# A helical minibinder against a STAS/SEC14 domain protein

The target was a STAS/SEC14 domain-containing protein from Marixanthomonas.

Target sequence: MLSPEPILVELEFGTLEIHENCVISTINEGILFDKEERKKMYEVFEKYFEGKPFIYISNRKNDYTVNPTSYLQEDHFSNHLVGMAVLCYSQSSYDNALFEKQFYKRAFNVFYTVEACKLWAKEILHNKN

Starting binder, 63 residues: NEEELKELIKELLKLKKKILEAAKKVKSEKILKQYKITVGWIEDEIRKVLKKRDDDDDDDFFV

Predicted structure:
């Protein structure tokens, strides 16, 4: 049987689309994405992907700011998060995502289309098994 | 513990240095504003960790 359509989770600061093996976030314009927002987002990841490898796709449709210090203290949700794709809509966003790559310790790539993000996610997850 | 706090400060300083260096190459005022906010967050975290190391009261935690 075909899988049901993606599950939509609304948070105060954005929306998560839950797919079988990936999640797509769209964070609201102007959000300061700090450890509280990250904690809430990762609780959703744990709920829907516990025990299953998945890829996080960050849809950078809106401009928001991420606090990178949380990368240094995170340790309990990363076992099943295989990697991250960043979906960008401009060259400046693309270049900034490549800068962010320096801080990320797992698979990380940057794309201009959601289709490329999903294809890459499939390839990375296939190689991880 | 003391060794974990020292390592965290080292990583925060490394992160700050990378962002400041990248800021020299960025032309977008929007991205530069984001980098300024991020540097402020890193500096705040460093101050919290340093206060935690200097505290004489073992019951206090700094984040």
């Amino acid at each position: 049987m075909l899988s049901p359509e993606p599950i939509l989770v609304e948070l105060e600061f954005g929306t998560l689309e839950i797919h079988e093996n990936c999640v797509i976030s769209t964070i609201n314009e102007g959000i300061l994405f700090d450890k509280e927002e990250r904690k809430k987002m990762y609780e959703v990841f744990e709920k829907y992907f516990e025990g299953k490898p998945f890829i996080y796709i960050s849809n950078r449709k809106n401009d928001y700011t991420v606090n990178p210090t949380s990368y240094l203290q995170e340790d309990h949700f990363s076992n099943h998060l295989v990697g991250m794709a960043v979906l960008c809509y401009s060259q400046s966003s693309y270049d900034n995502a490549l800068f962010e790559k320096q801080f990320y310790k797992r698979a990380f790539n940057v794309f201009y289309t959601v289709e490329a993000c999903k294809l890459w996610a499939k390839e990375i997850l296939h190689n991880k098994n | 513990n003391e060794e974990e706090l020292k390592e965290l400060i080292k990583e925060l300083l490394k992160l700050k240095k990378k962002i400041l260096e990248a800021a020299k190459k960025v032309k977008s005022e929007k991205i530069l504003k984001q980098y300024k906010i991020t540097v402020g967050w890193i500096e705040d975290e460093i101050r919290k960790v340093l206060k935690k190391r200097d505290d004489d009261d073992d019951d206090d935690f700094f984040v």

The target site comprised helical residues K35, P68, T69, L72, Q73, S92, D95, N96, F99, E100, Q102 and F103, along with loop residues L32, T65, V66 and N67. All structures and binding outcomes here were computed, and none was measured. Each mutant was built on the working design, the best so far, and compared with it.

## The binder's helices and loops

The first mutant, L8Q+S28Y+W41N, was a poorer predicted binder than the start. It put polar amides in place of a leucine in helix 1 and a tryptophan in helix 2, and added a tyrosine to the intervening loop. Neither sequence docked convincingly, so no contacts could explain the difference.

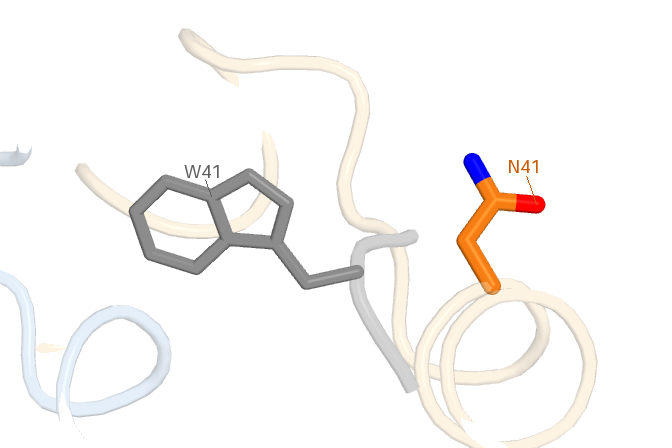
Binder swap W41N, with no target residue near enough to draw; close-ups show old side chains in gray, new ones in orange and target residues in blue. Dashes in these pictures mark polar contacts in a single prediction; the text counts only contacts that most of the models share.

K30L+Q34N+I42V was predicted to weaken binding. All three swaps lay in helix 2, where they removed a charge and shortened two side chains. The binder's placement remained uncertain.

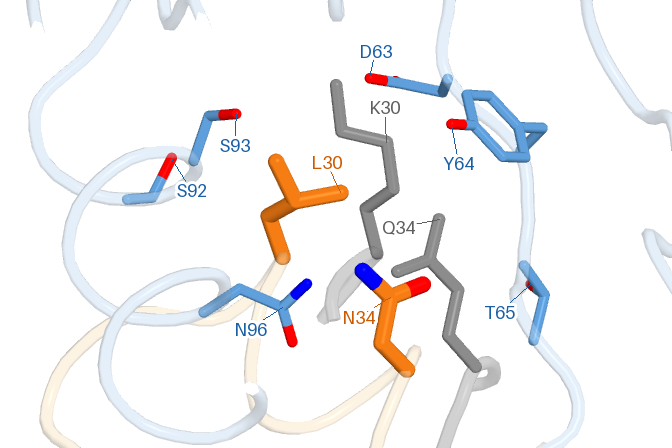
Binder swaps Q34N and K30L with target T65, S92 and N96.

For W41F+E45D+L50K+V63N, the predicted effect was negative. Two helix 2 side chains shrank, while a third and the terminal valine turned polar. Again no reliable complex emerged, and the starting sequence remained the working design.

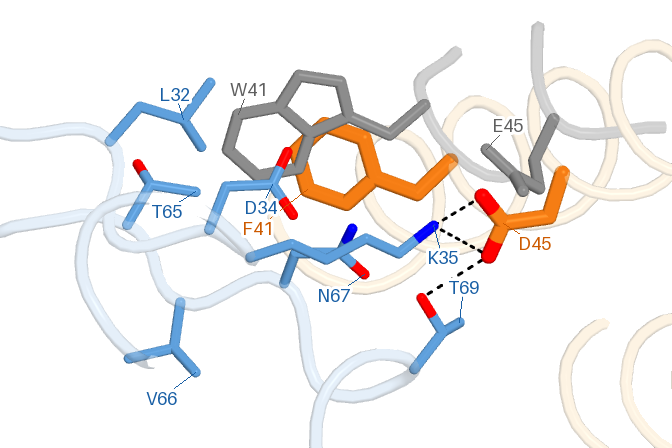
Binder swaps W41F and E45D with target L32, K35, N67 and T69.

K30D+I31N+Q34F was predicted to bind far more tightly, and gave a well-defined complex where there had been none. Near the start of helix 2, the new F34 packed against target T65, P68, N96, F99 and E100. Binder N31 formed hydrogen bonds with target S92 and N96, while D30 only grazed S92. A broad ring beside a direction-setting amide plausibly anchored the helix, although the individual contributions were not separated. All three swaps entered the working design.

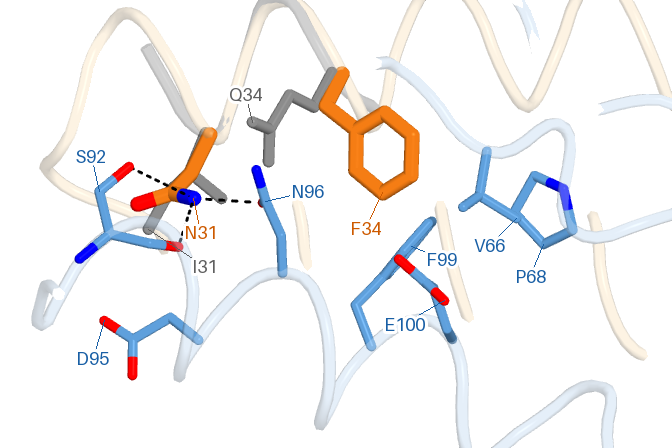
Binder swaps Q34F and I31N with target P68, S92, N96, F99 and E100.

## The contact face and its charged edge

N31Q+T38V+W41R was predicted to weaken binding greatly. Besides the hydrogen bonds of N31, the swaps disturbed T38, which had rested on target P68, F99 and F103, and W41, which had covered target L32, T65, N67 and P68. No dependable pose survived. Glutamine may have overreached its partners, and arginine may have been a poor substitute for a broad ring.

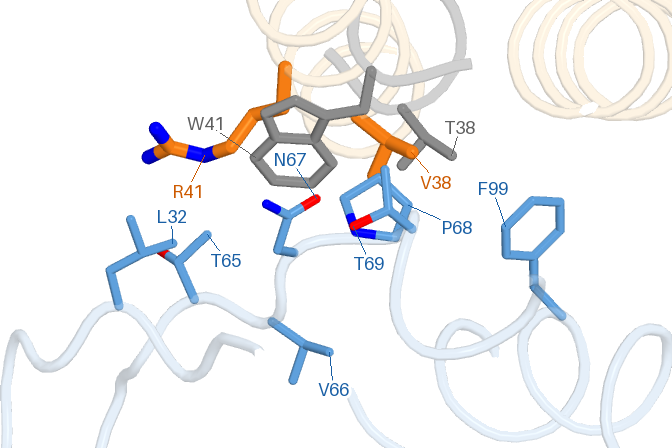
Binder swaps W41R and T38V with target L32, N67, P68 and F99.

K18E+S28R+F34H+E45M was a much poorer predicted binder. K18 and S28 had only brushed target Q102 and S92, respectively, but F34 had packed extensively, and E45 had formed a salt bridge with target K35 while lying against T69. The complex became uncertain, perhaps because histidine made the central ring more polar and methionine could not pair with a lysine.

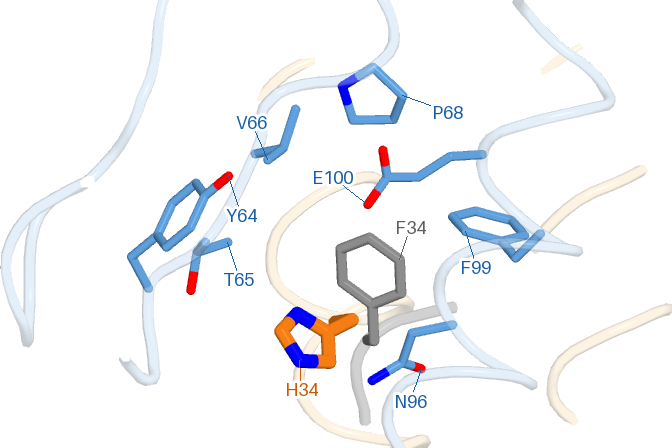
Binder swap F34H with target P68, N96, F99 and E100.

The predicted effect of E11R+K18E+E45Y was strongly negative, and the binder lost its defined placement. Both charge reversals lay in helix 1, where E11 had paired with target K105. Together with E45Y, the mutant thus removed the acidic partners of two target lysines, a plausible reason for the decline.

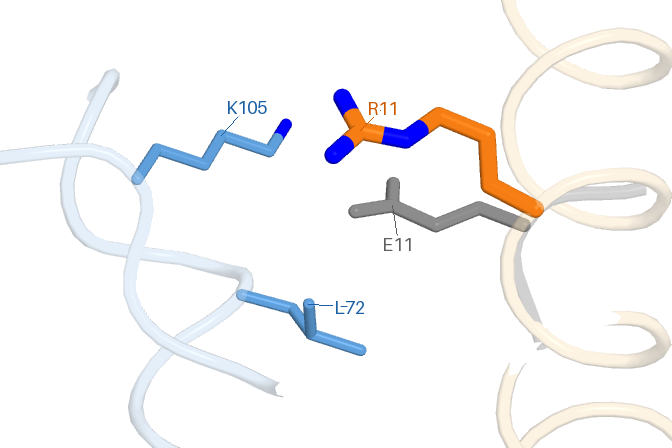
Binder swap E11R with target L72 and K105.

L8F+S28Q+K48R left predicted binding essentially unchanged. The larger F8 reached target L72, but binder L12 lost its contact there, an apparent exchange of one hydrophobic contact for another. Q28 gave up a marginal touch on target S92, and R48, like the lysine before it, held a positive charge near target K35. The swaps were not retained.

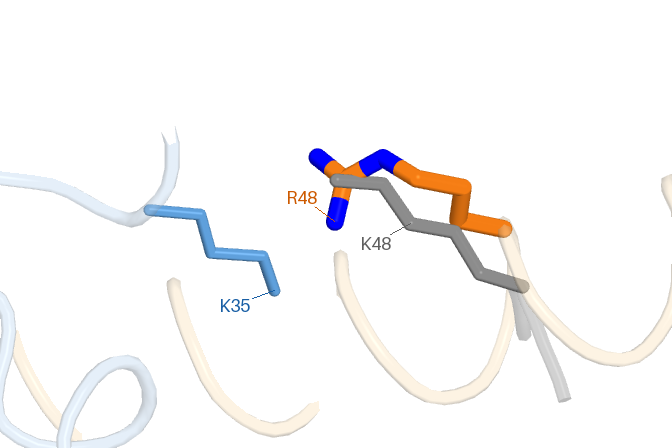
Binder swap K48R with target K35.

K18N+F34W+Y35V+E45Y was predicted to bind far more weakly and could not be placed reliably. Binder F34 and Y35 had both lain against target F99. Enlarging one ring and removing the other may have spoiled that fit, but the acid facing target K35 and the lysine near target Q102 disappeared too.

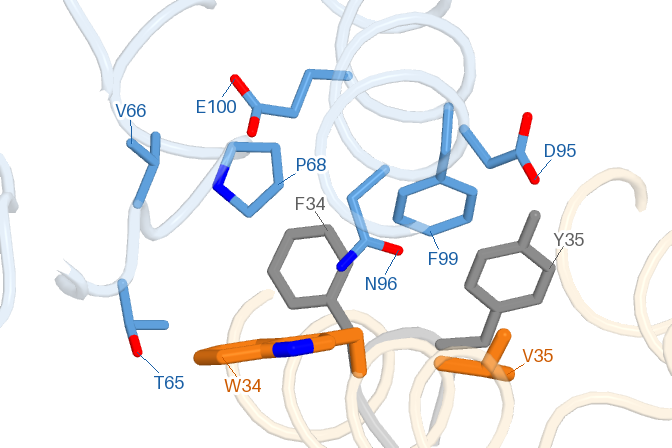
Binder swaps F34W and Y35V with target P68, N96 and F99.

## The target's loops and the helix bearing F99

I37N+V39K+W41F+D44E, all in helix 2, was predicted to strengthen binding. F41 kept the tryptophan's contacts with target L32, T65 and N67, though not P68. N37 came lightly against target T65, while K39 and E44, like their predecessors, had no steady partner.

Elsewhere, binder K18 gained packing on target F99 and a hydrogen bond to Q102. Binder D30 bonded to target S92 as N31 lost a bond there, and binder I19 and F34 drew away from target F103 and T65, respectively. The benefit may therefore have come from a reseating of the whole binder. W41F had appeared in an unsuccessful earlier mutant, but with different companions and no settled interface. All four swaps were carried forward.

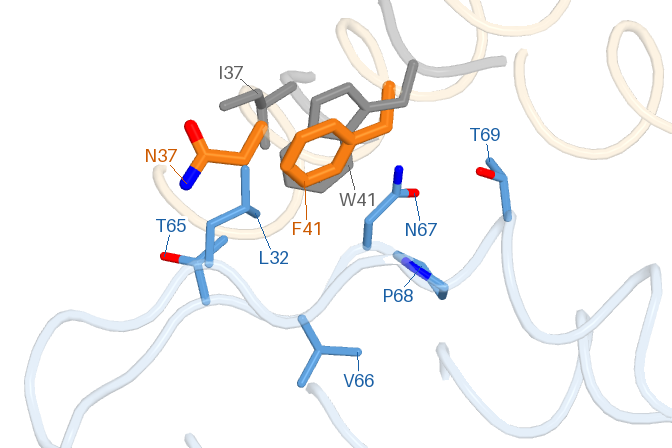
Binder swaps W41F and I37N with target L32, T65, N67 and P68.

I19V+N31V+F34Y+Y35H was a far poorer predicted binder, with no trustworthy pose. Valine could not reproduce the hydrogen bonds from N31 to target N96 and the S92 backbone. The other swaps all altered side chains touching target F99, so polar anchoring and packing may have suffered together.

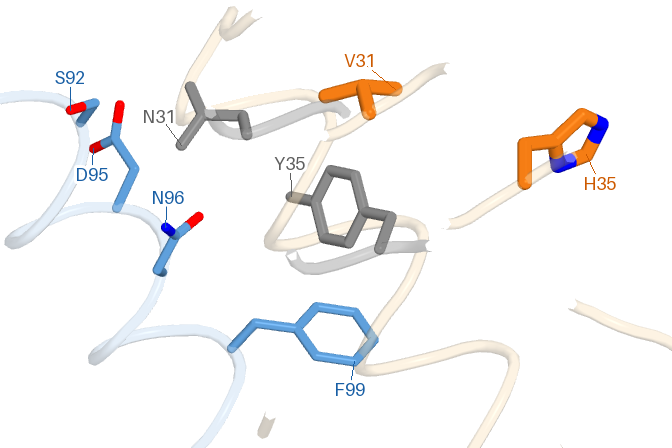
Binder swaps N31V and Y35H with target S92, N96 and F99.

I19V+E21V+K48I was predicted to bind more tightly. V19 still packed on target F99, suggesting that this swap alone had not caused the preceding decline. Position 21 stayed clear of the target, and I48 just reached target K35. A hydrogen bond to target S92 passed from binder D30 back to N31. Removing a positive charge near the target lysine may have helped, although K48 had shown no steady contact just beforehand and these small changes did not clearly explain the gain. The mutant became the working design.

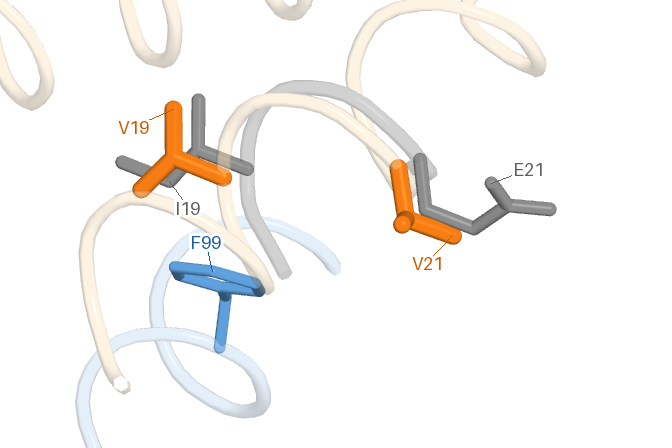
Binder swaps I19V and E21V with target F99.

N37D+F41L+I42T+E45D was predicted to weaken binding sharply, leaving the docking unresolved. It removed the ring lying on the target's loops, made the side chain against target F103 smaller and polar, shortened the acid paired with target K35, and added a charge beside target T65. Reduced hydrophobic coverage was one reasonable explanation.

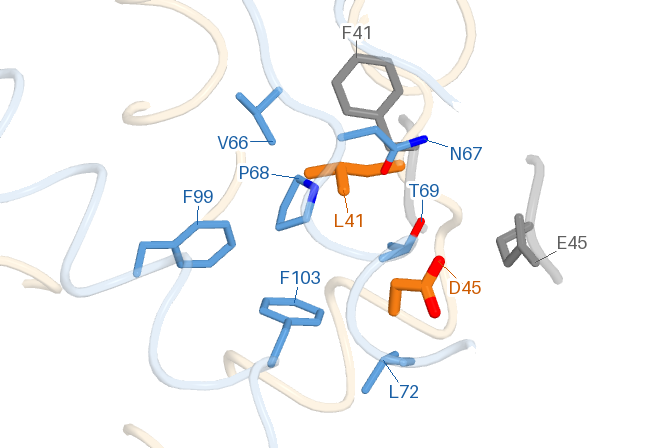
Binder swaps F41L and E45D with target N67, P68, T69 and L72.

## The center and rims of the site

For E11D+F34M+T38S, the predicted effect was large and negative, although the complex remained defined. M34 kept target N96 and F99 but lost E100. S38 touched target F99 instead of P68 and F103, and D11 no longer grazed target L72. In helix 1, L8 and L12 left target L72, and K18 stopped packing on target F99. Slimmer side chains at the center may have shifted the binder and loosened its other helix.

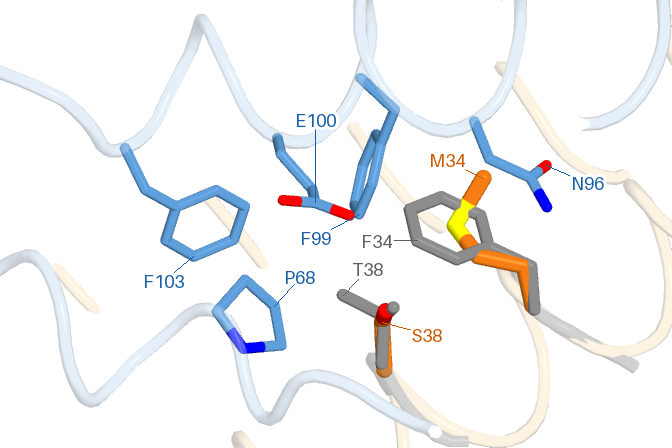
Binder swaps F34M and T38S with target P68, F99, E100 and F103.

K18L+D30N+I42L+E45D was predicted to bind much more weakly, despite several new contacts. N30 formed a hydrogen bond with target S92, L42 added target T69 to its packing on F103, and D45 kept the salt bridge to target K35 while hydrogen-bonding to T69. However, L18 retained only the packing on target F99, without the bond to Q102, and binder L8 and L12 again lost target L72. Local gains in helix 2 apparently could not offset the losses along helix 1.

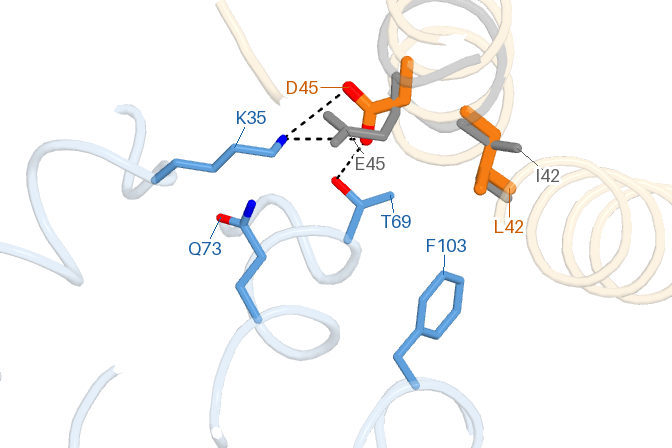
Binder swaps E45D and I42L with target K35, T69 and F103.

N31T+F34R+T38K was a much poorer predicted binder and had no credible docked position. Long, charged side chains replaced the ring on target F99 and the compact threonine against target P68 and F103, where burying them would probably be costly. Threonine at 31 may also have been too short to reach both target S92 and N96.

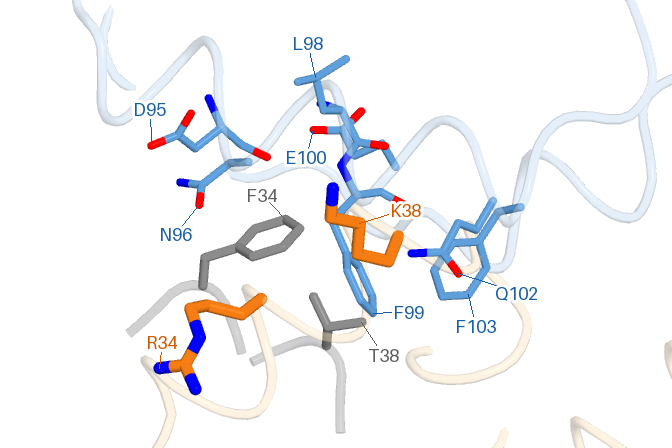
Binder swaps F34R and T38K with target N96, F99, E100 and F103.

N31V+E45D+I48K was predicted to weaken binding severely, and the pose again became uncertain. It removed the amide bonded to target S92 and N96, shortened the acid, and restored a lysine near target K35. Since D45 had supported a salt bridge in another mutant, the lost hydrogen bonds were a likelier cause, though this was not tested alone.

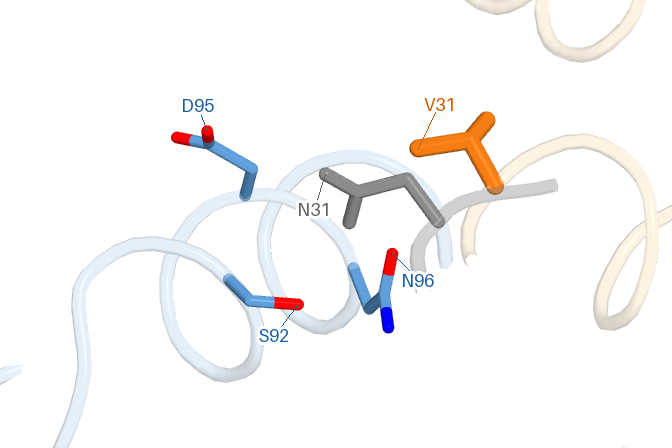
Binder swap N31V with target S92, D95 and N96.

## The assembled interface

The best design overall was the one completed by I19V+E21V+K48I, which also carried K30D+I31N+Q34F and I37N+V39K+W41F+D44E. It had a confidently modelled interface and was predicted to bind far more tightly than the start.

Final binder: NEEELKELIKELLKLKKKVLVAAKKVKSEDNLKFYKNTKGFIEEEIRIVLKKRDDDDDDDFFV

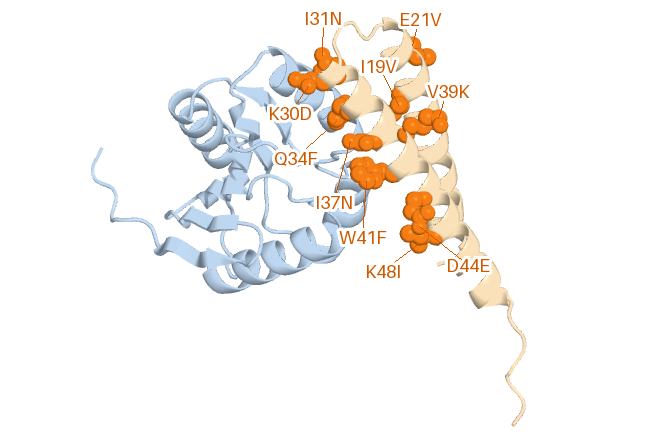
The final complex, with the target in pale blue, the binder in pale orange and side chains that differ from the start as orange spheres.

The predictions favored two helices enclosing the target's hydrophobic residues. From binder helix 2, F34 and Y35 met target F99, compact T38 fitted against target P68 and F103, I42 covered target F103, and an aromatic ring at 41 lay on the target's loops. From helix 1, L8, L12 and L15 covered target L72, with L15 also reaching F103, while V19 and A22 closed around target F99.

At the edges, the models favored specific polar partners: asparagine at binder position 31 for target S92 and N96, lysine at 18 for target Q102, and glutamate at 45 for target K35. Every mutant that replaced N31, F34, K18 or E45 was a poorer predicted binder, though each contained other swaps too. On that evidence, the predictions argued against charged or slimmer side chains at 34 and 38, against removing the ring at 41, and against adding local contacts at the expense of helix 1's hold on target L72.